Student: The target is a bacterial DNA gyrase inhibitor, with this sequence: MTDSKIETTSAAAYIFMRRTGAYGAENAALMESFKAWLRSRNLLEEDSVILGIAQDDPAVTPPERCRYDVCFLTDDCRKRFEGTFDPVSGNRIEYGTTGGGVYAVFTIEHSAHAVEQAWNNLFAELSKYRLTVDRSRPVVERYACTMVRNHLCEICVPIQQPAG

The starting minibinder is: MDEEIILDKKKYATYGRPFLAQRLAERRERGRATPEQREFLEELLAEMTEEQREGILEEARRAARQ

Tutor: All the structures and binding changes here are a model's predictions, not observations.

Student: Can you tell me whether changing the binder by Ile56Met and Glu59Leu improves or worsens predicted binding?

Tutor: It worsens it. Both original residues, in the binder's third helix, rest against the target's Phe123. After the changes, the model cannot place the binder reliably, so there are no new contacts to interpret. The starting design remains the template.

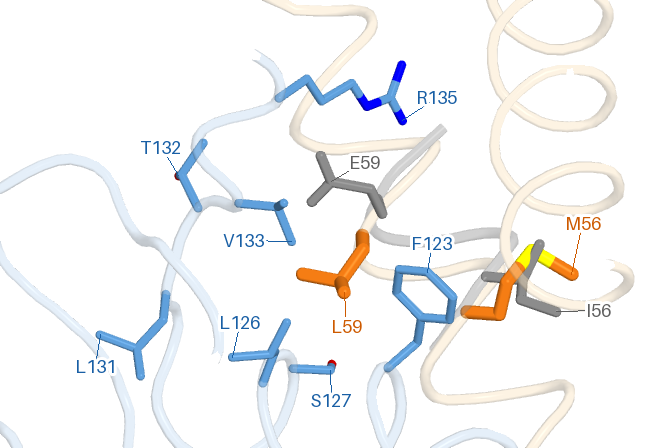
Glu59Leu and Ile56Met near the target's Phe123 and Val133, with old side chains gray, new ones orange and target residues blue. Here and below, any dashes link polar atoms that lie close in one sampled model; a bond that most other predictions lack is treated as absent in the text.

Student: If you tried Ile56Val with Glu58Asp, what outcome would you anticipate?

Tutor: A predicted improvement, making this the template. Both side chains get shorter. Val56 still meets the target's Phe123, while Asp58 keeps the hydrogen bond to the target's Ser127 and now nestles against it too. Shorter residues may seat this helix more snugly, though either change could be responsible.

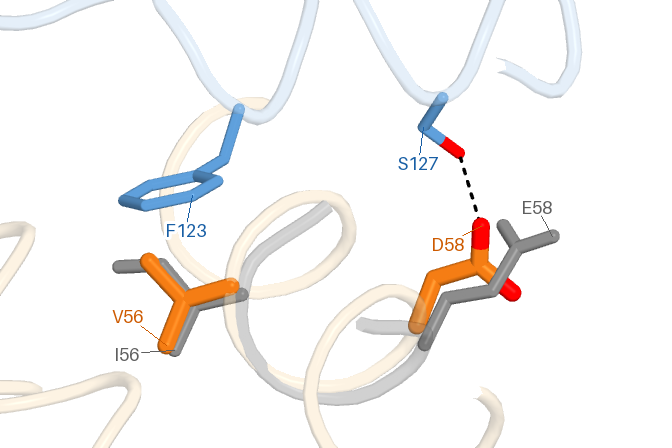
Glu58Asp and Ile56Val beside the target's Phe123 and Ser127.

Student: Should Phe19Met and Arg62Phe go into the affinity-maturation round?

Tutor: No; they are predicted to undermine binding. In the first helix, Phe19 lies against the target's Trp119, Leu122 and Phe123, and methionine trades Leu122 for Pro58. In the third, Arg62 hydrogen-bonds to the target's Thr132 and Leu131 backbone, which a phenylalanine side chain cannot do.

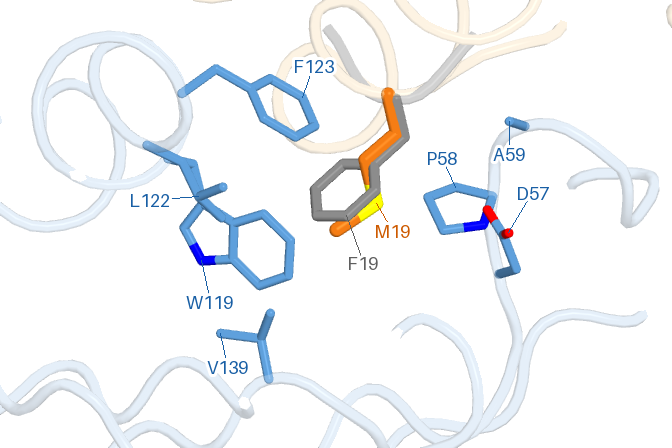
Phe19Met among the target's Pro58, Trp119, Leu122 and Phe123.

Student: Do Thr14Ser and Gln22Ala improve or worsen binding?

Tutor: They improve it in the model, and both join the template. In the first helix, Thr14 only grazes the target, whereas Ser14 hydrogen-bonds to its Glu116. Ala22 gives up glutamine's hydrogen bond to the target's Arg135 but stays against Phe123. The new bond or the reduced bulk may outweigh that loss.

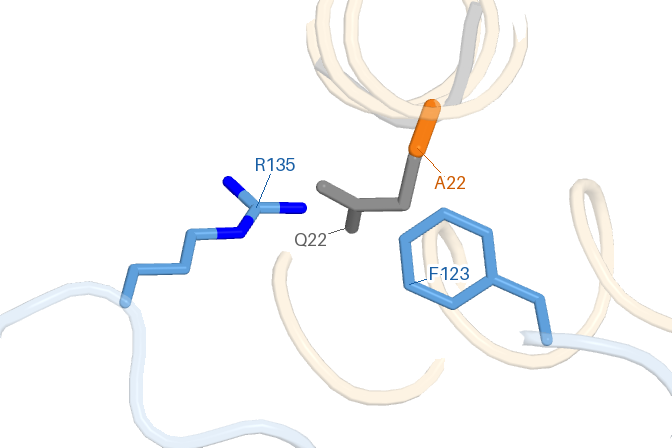
Gln22Ala beside the target's Phe123 and Arg135.

Student: What would you anticipate from Ala13Thr with Phe19Met?

Tutor: Essentially no predicted change, so the template stays. In the loop before the first helix, Thr13 replaces alanine's simple contact with a hydrogen bond to the backbone of the target's Tyr23. Met19 keeps the target's Phe123 but loses Trp119 and Leu122. A gain and a loss may be cancelling.

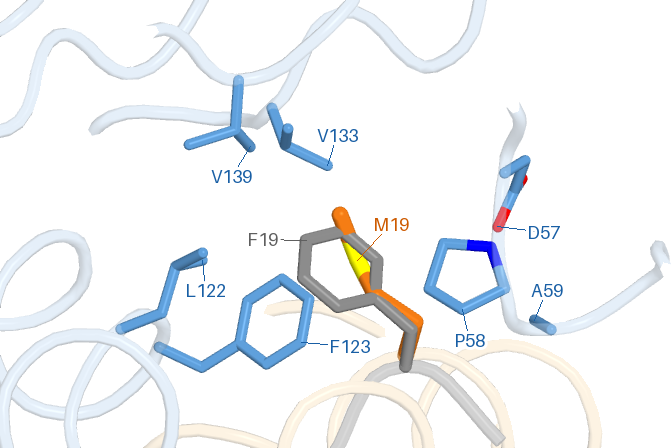
Phe19Met near the target's Leu122, Phe123 and Val139.

Student: Should Glu3Val and Asp58Ser go forward?

Tutor: No; binding is expected to weaken. Near the binder's N-terminus, valine touches the target's Val60 as glutamate does. Ser58, however, loses the hydrogen bond to the target's Ser127, and the binder's Val56 slips off Phe123. Serine may be too short to hold this helix in place.

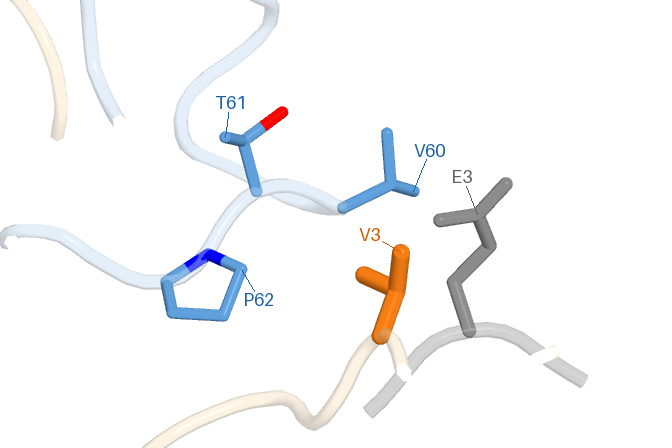
Glu3Val near the target's Val60 and Pro62, with the old binder laid onto the new pose.

Student: Is predicted binding better or worse with Pro18Ala and Glu59Ile?

Tutor: Worse. Ala18, in the first helix, keeps proline's contact with the target's Phe123, and Ile59 adds Leu126 and Ser127 to its own Phe123 contact. Elsewhere, the binder's Glu3 and Arg23 lose touch with the target's Val60 and Arg135, respectively. The local contacts don't explain the decline.

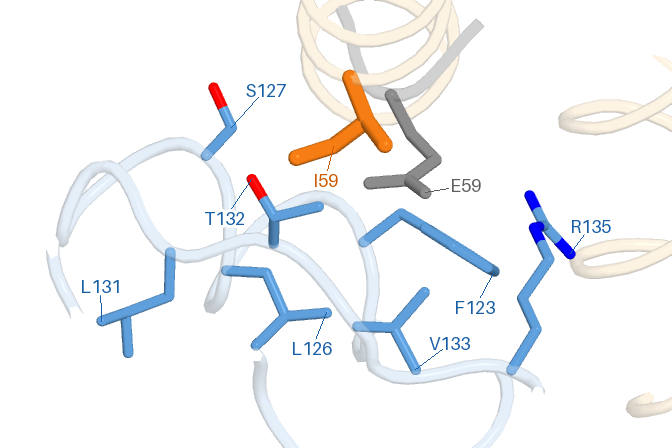
Glu59Ile among the target's Phe123, Leu126 and Ser127.

Student: What outcome would you expect from Ala13Asp with Pro18Met?

Tutor: A large predicted improvement, and this becomes the template. Asp13 extends alanine's contact from the target's Tyr23 to Gly24, and Met18 spans Asn120 as well as Phe123. The binder's Ile6 and Tyr12 also reach the target's Pro63, and its Tyr15 reaches Ala54. Methionine offers a longer nonpolar side chain and suits a helix better than proline, but the credit belongs to the pair.

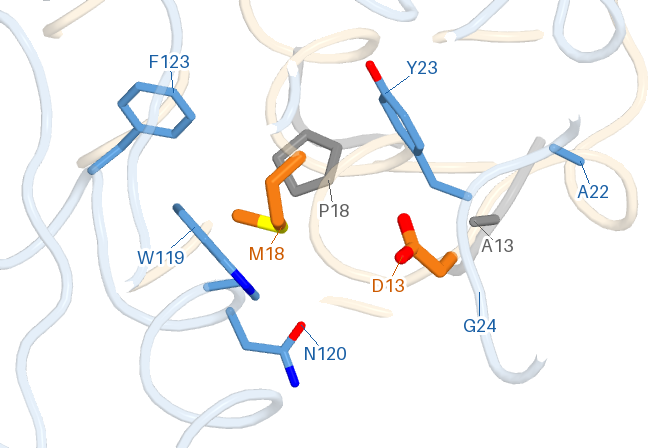
Pro18Met and Ala13Asp beside the target's Tyr23, Gly24, Asn120 and Phe123.

Student: Do Asp13Ser and Tyr15Arg belong in the maturation round?

Tutor: No; they are predicted to undermine binding badly. Tyr15, in the first helix, sits among the target's Tyr23, Ala54, Pro58, Trp119 and Val139. Arginine keeps only Trp119 of these, while forming salt bridges to Glu116 and Glu141. Ser13 loses most of aspartate's contact. The salt bridges apparently cannot repay so much lost packing.

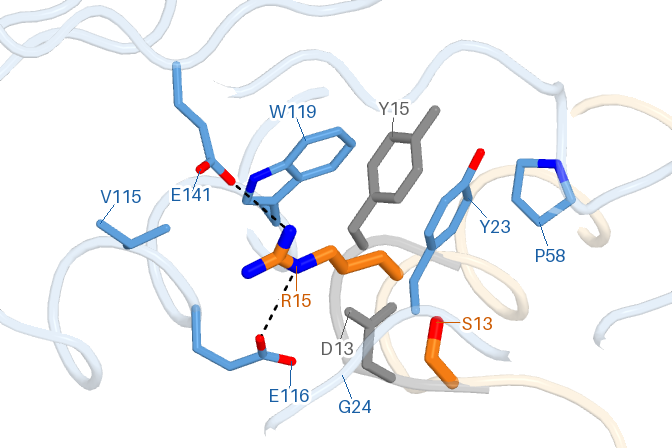
Tyr15Arg and Asp13Ser near the target's Tyr23, Glu116, Trp119 and Glu141.

Student: Do Val56Ile and Asp58Glu help or harm binding?

Tutor: They harm it greatly in the model. These restore the starting residues. Ile56 still meets the target's Phe123, but Glu58 touches Ser127 without aspartate's hydrogen bond. Farther away, the binder's Tyr15 loses the target's Ala54 and Val139, suggesting that the longer pair shifts the whole binder.

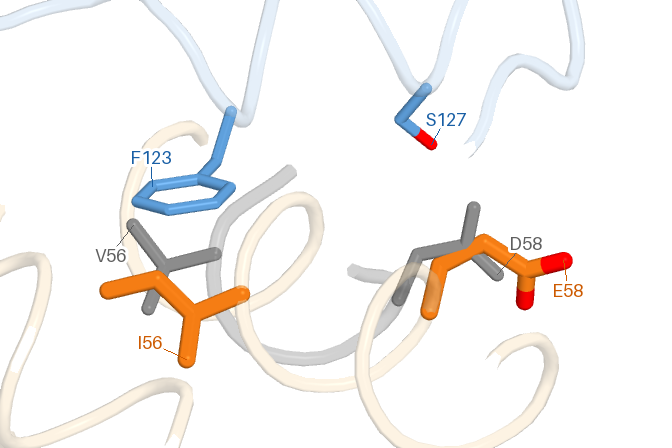
Asp58Glu and Val56Ile beside the target's Phe123 and Ser127.

Student: What would you anticipate from Ser14Arg with Glu51Arg?

Tutor: A steep predicted decline. Arg14 replaces serine's hydrogen bond to the target's Glu116 with a salt bridge and also bonds to Asn120. In the third helix, Glu51 hardly reaches the target, while Arg51 pairs with its Glu125. Yet the binder's loop residues Ile6, Tyr12 and Asp13 lose contacts with the target's Pro63 or Tyr23. The bulky arginines may gain their partners by displacing that loop.

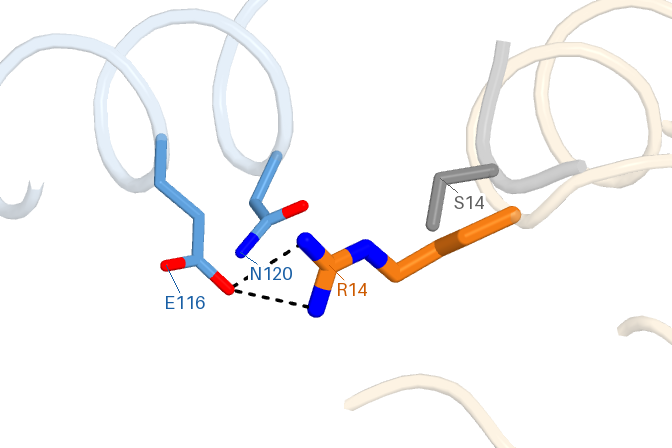
Ser14Arg beside the target's Glu116 and Asn120, with the old binder laid onto the new pose.

Student: Should Glu3Val with Tyr15Arg be taken forward?

Tutor: No; predicted binding drops sharply. Val3 sits closer against the target's Val60 than glutamate does. Arg15 keeps the target's Tyr23 and Trp119 but loses Ala54, Pro58 and Val139, this time without a salt bridge. A flexible, charged chain seems a poor substitute for a ring in this largely nonpolar pocket.

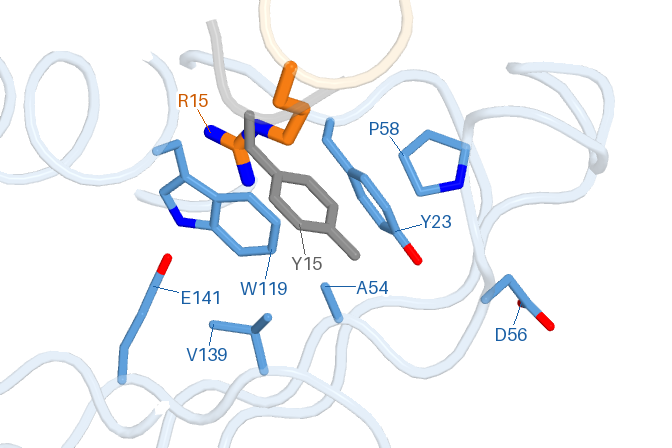
Tyr15Arg among the target's Tyr23, Ala54, Pro58, Trp119 and Val139.

Student: Do Ile6Val and Arg62Leu improve or worsen binding?

Tutor: Neither; the prediction looks neutral, and the template stays. Val6 preserves the loop's contact with the target's Pro63. Leu62 loses arginine's contact with the target's Arg130 and its hydrogen bond to Thr132. Those interactions therefore look dispensable here, which cautions against blaming the earlier Arg62Phe decline on lost hydrogen bonds alone.

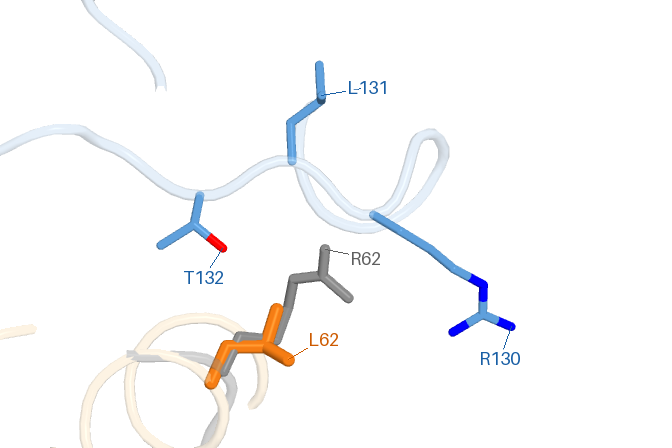
Arg62Leu near the target's Arg130, Leu131 and Thr132.

Student: What do you expect from Tyr15Arg with Gln52Ala?

Tutor: A large decline in predicted binding. Arg15 bridges to the target's Glu141 but keeps only Trp119 from tyrosine's pocket. In the third helix, Ala52 loses glutamine's hydrogen bond to the target's Asn121 and most of its contact with Asn120. Arg15 has now fared badly with three different partners, making it the likely common cause.

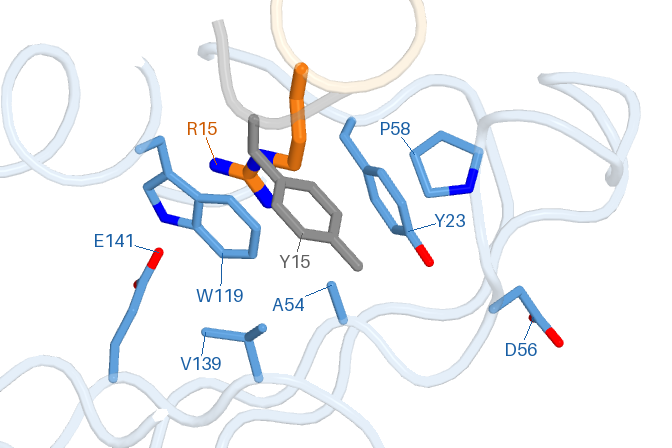
Tyr15Arg near the target's Tyr23, Trp119 and Glu141.

Student: Should Tyr15Ile and Ala22Gln enter the round?

Tutor: No; binding is modelled to be far weaker. Gln22 regains its hydrogen bond to the target's Arg135, but Ile15 holds only Trp119, and the binder's loop lets go of the target's Pro63 and Tyr23. Being nonpolar is probably not enough at position 15; tyrosine's reach and flat shape seem to matter.

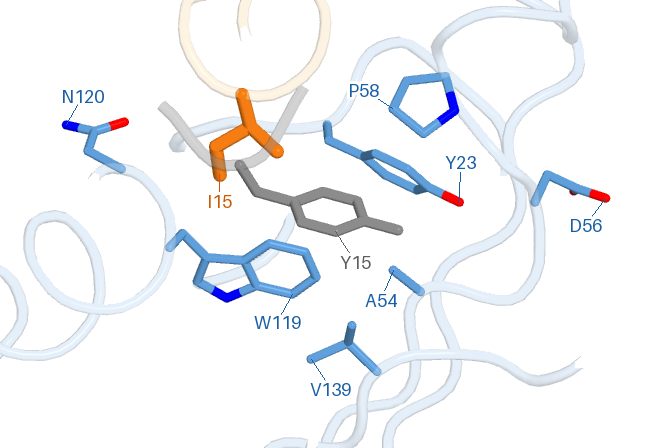
Tyr15Ile among the target's Tyr23, Pro58, Trp119 and Val139.

Student: Is binding better or worse with Ile6Lys and Gln66Ile?

Tutor: Neither; it is predicted to be about the same, so neither change is kept. Lys6 touches the target's Pro63 as isoleucine does, plausibly through the nonpolar part of its chain. At the binder's C-terminus, both glutamine and isoleucine merely brush the target's Gln160.

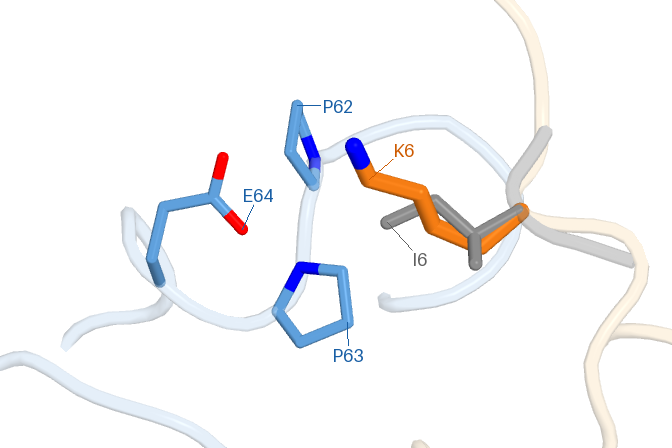
Ile6Lys beside the target's Pro62, Pro63 and Glu64.

Student: What would you anticipate from Glu59Asp with Ala63Trp?

Tutor: A large predicted decline. Glu59 lies along the target's Phe123, Thr132 and Val133 and hydrogen-bonds to the Val133 backbone. The shorter Asp59 keeps Phe123 and pairs with Arg135. One helical turn on, Ala63 has no lasting contact, whereas Trp63 takes over the backbone bond and meets the target's Thr132, Arg135 and Gln160. These contacts don't explain the drop, though crowding is possible.

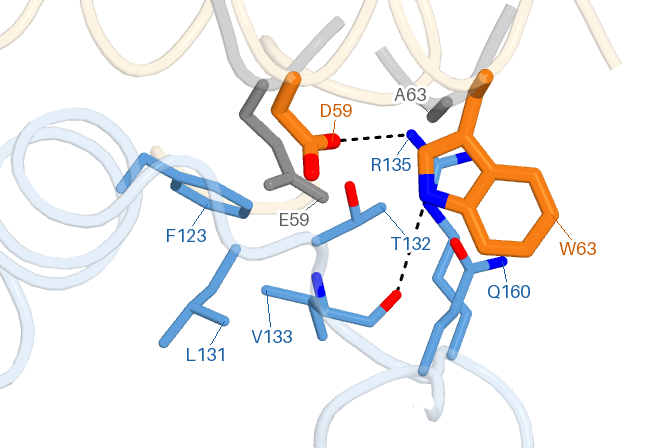
Glu59Asp and Ala63Trp near the target's Thr132, Val133, Arg135 and Gln160.

Student: Should Ala22Trp and Ala63Ser go into the round?

Tutor: No; they are predicted to weaken binding greatly. Trp22 adds the target's Val133 and Arg135 to alanine's Phe123 contact, while Ser63 only skims Thr132. The ring may be too bulky for this spot, although the contacts alone don't establish that.

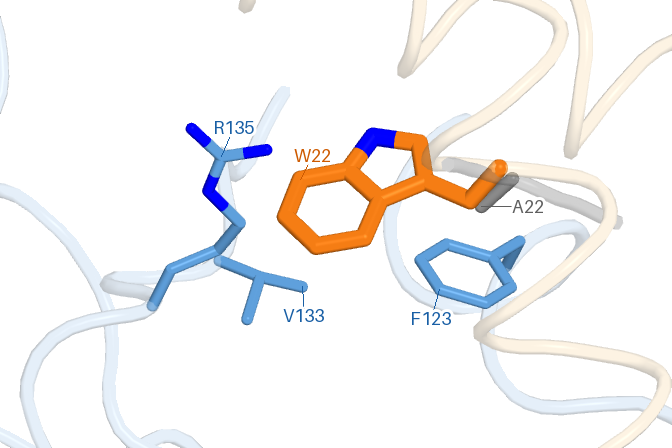
Ala22Trp beside the target's Phe123, Val133 and Arg135.

Student: Which design comes out best overall?

Tutor: The template from the eighth step, carrying Ala13Asp, Thr14Ser, Pro18Met, Gln22Ala, Ile56Val and Glu58Asp. It is predicted to bind far better than the start, with a confidently modelled interface. Its sequence is: MDEEIILDKKKYDSYGRMFLAARLAERRERGRATPEQREFLEELLAEMTEEQREGVLDEARRAARQ

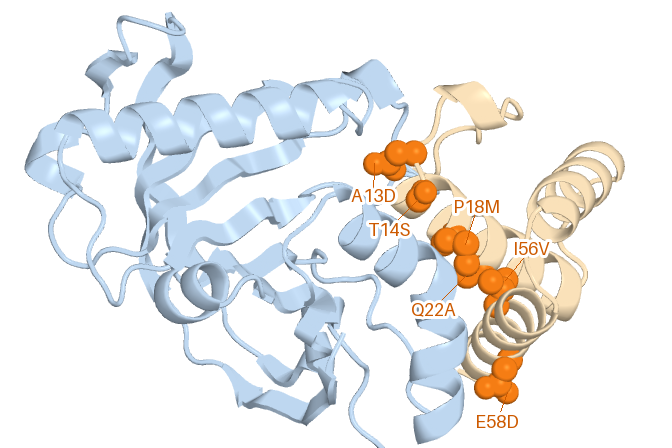
The final complex, with the target pale blue, the binder pale orange and side chains that differ from the start as orange spheres.

Student: So what does this target want from a binder?

Tutor: The predictions favor covering the nonpolar surface around the target's Trp119 and Phe123. The binder's Tyr15 fills the pocket beside Trp119, Phe19 spans both rings, and Met18, Ala22, Val56 and Glu59 surround Phe123. Position 15 appears to need its aromatic ring, while 19 sometimes tolerates methionine. The favored designs have a long nonpolar side chain at 18 and compact ones at 22 and 56.

Around that core, they favor short polar residues: Ser14 for the target's Glu116, Asp58 for its Ser127 and Asp13 against its Tyr23 and Gly24. The binder's Gln52 and Glu59 add hydrogen bonds, and its Glu26 pairs with the target's Arg135. Positions 6 and 66 look permissive, and 62 accepts leucine.

They disfavor replacing Tyr15 or Glu59, lengthening 56 and 58 together, and adding arginine or tryptophan just to gain contacts. Since changes come in pairs, these individual preferences are inferences. Still, several of the steepest predicted declines accompany the binder's loop leaving the target's Pro63, so a new contact is best judged by what it costs elsewhere.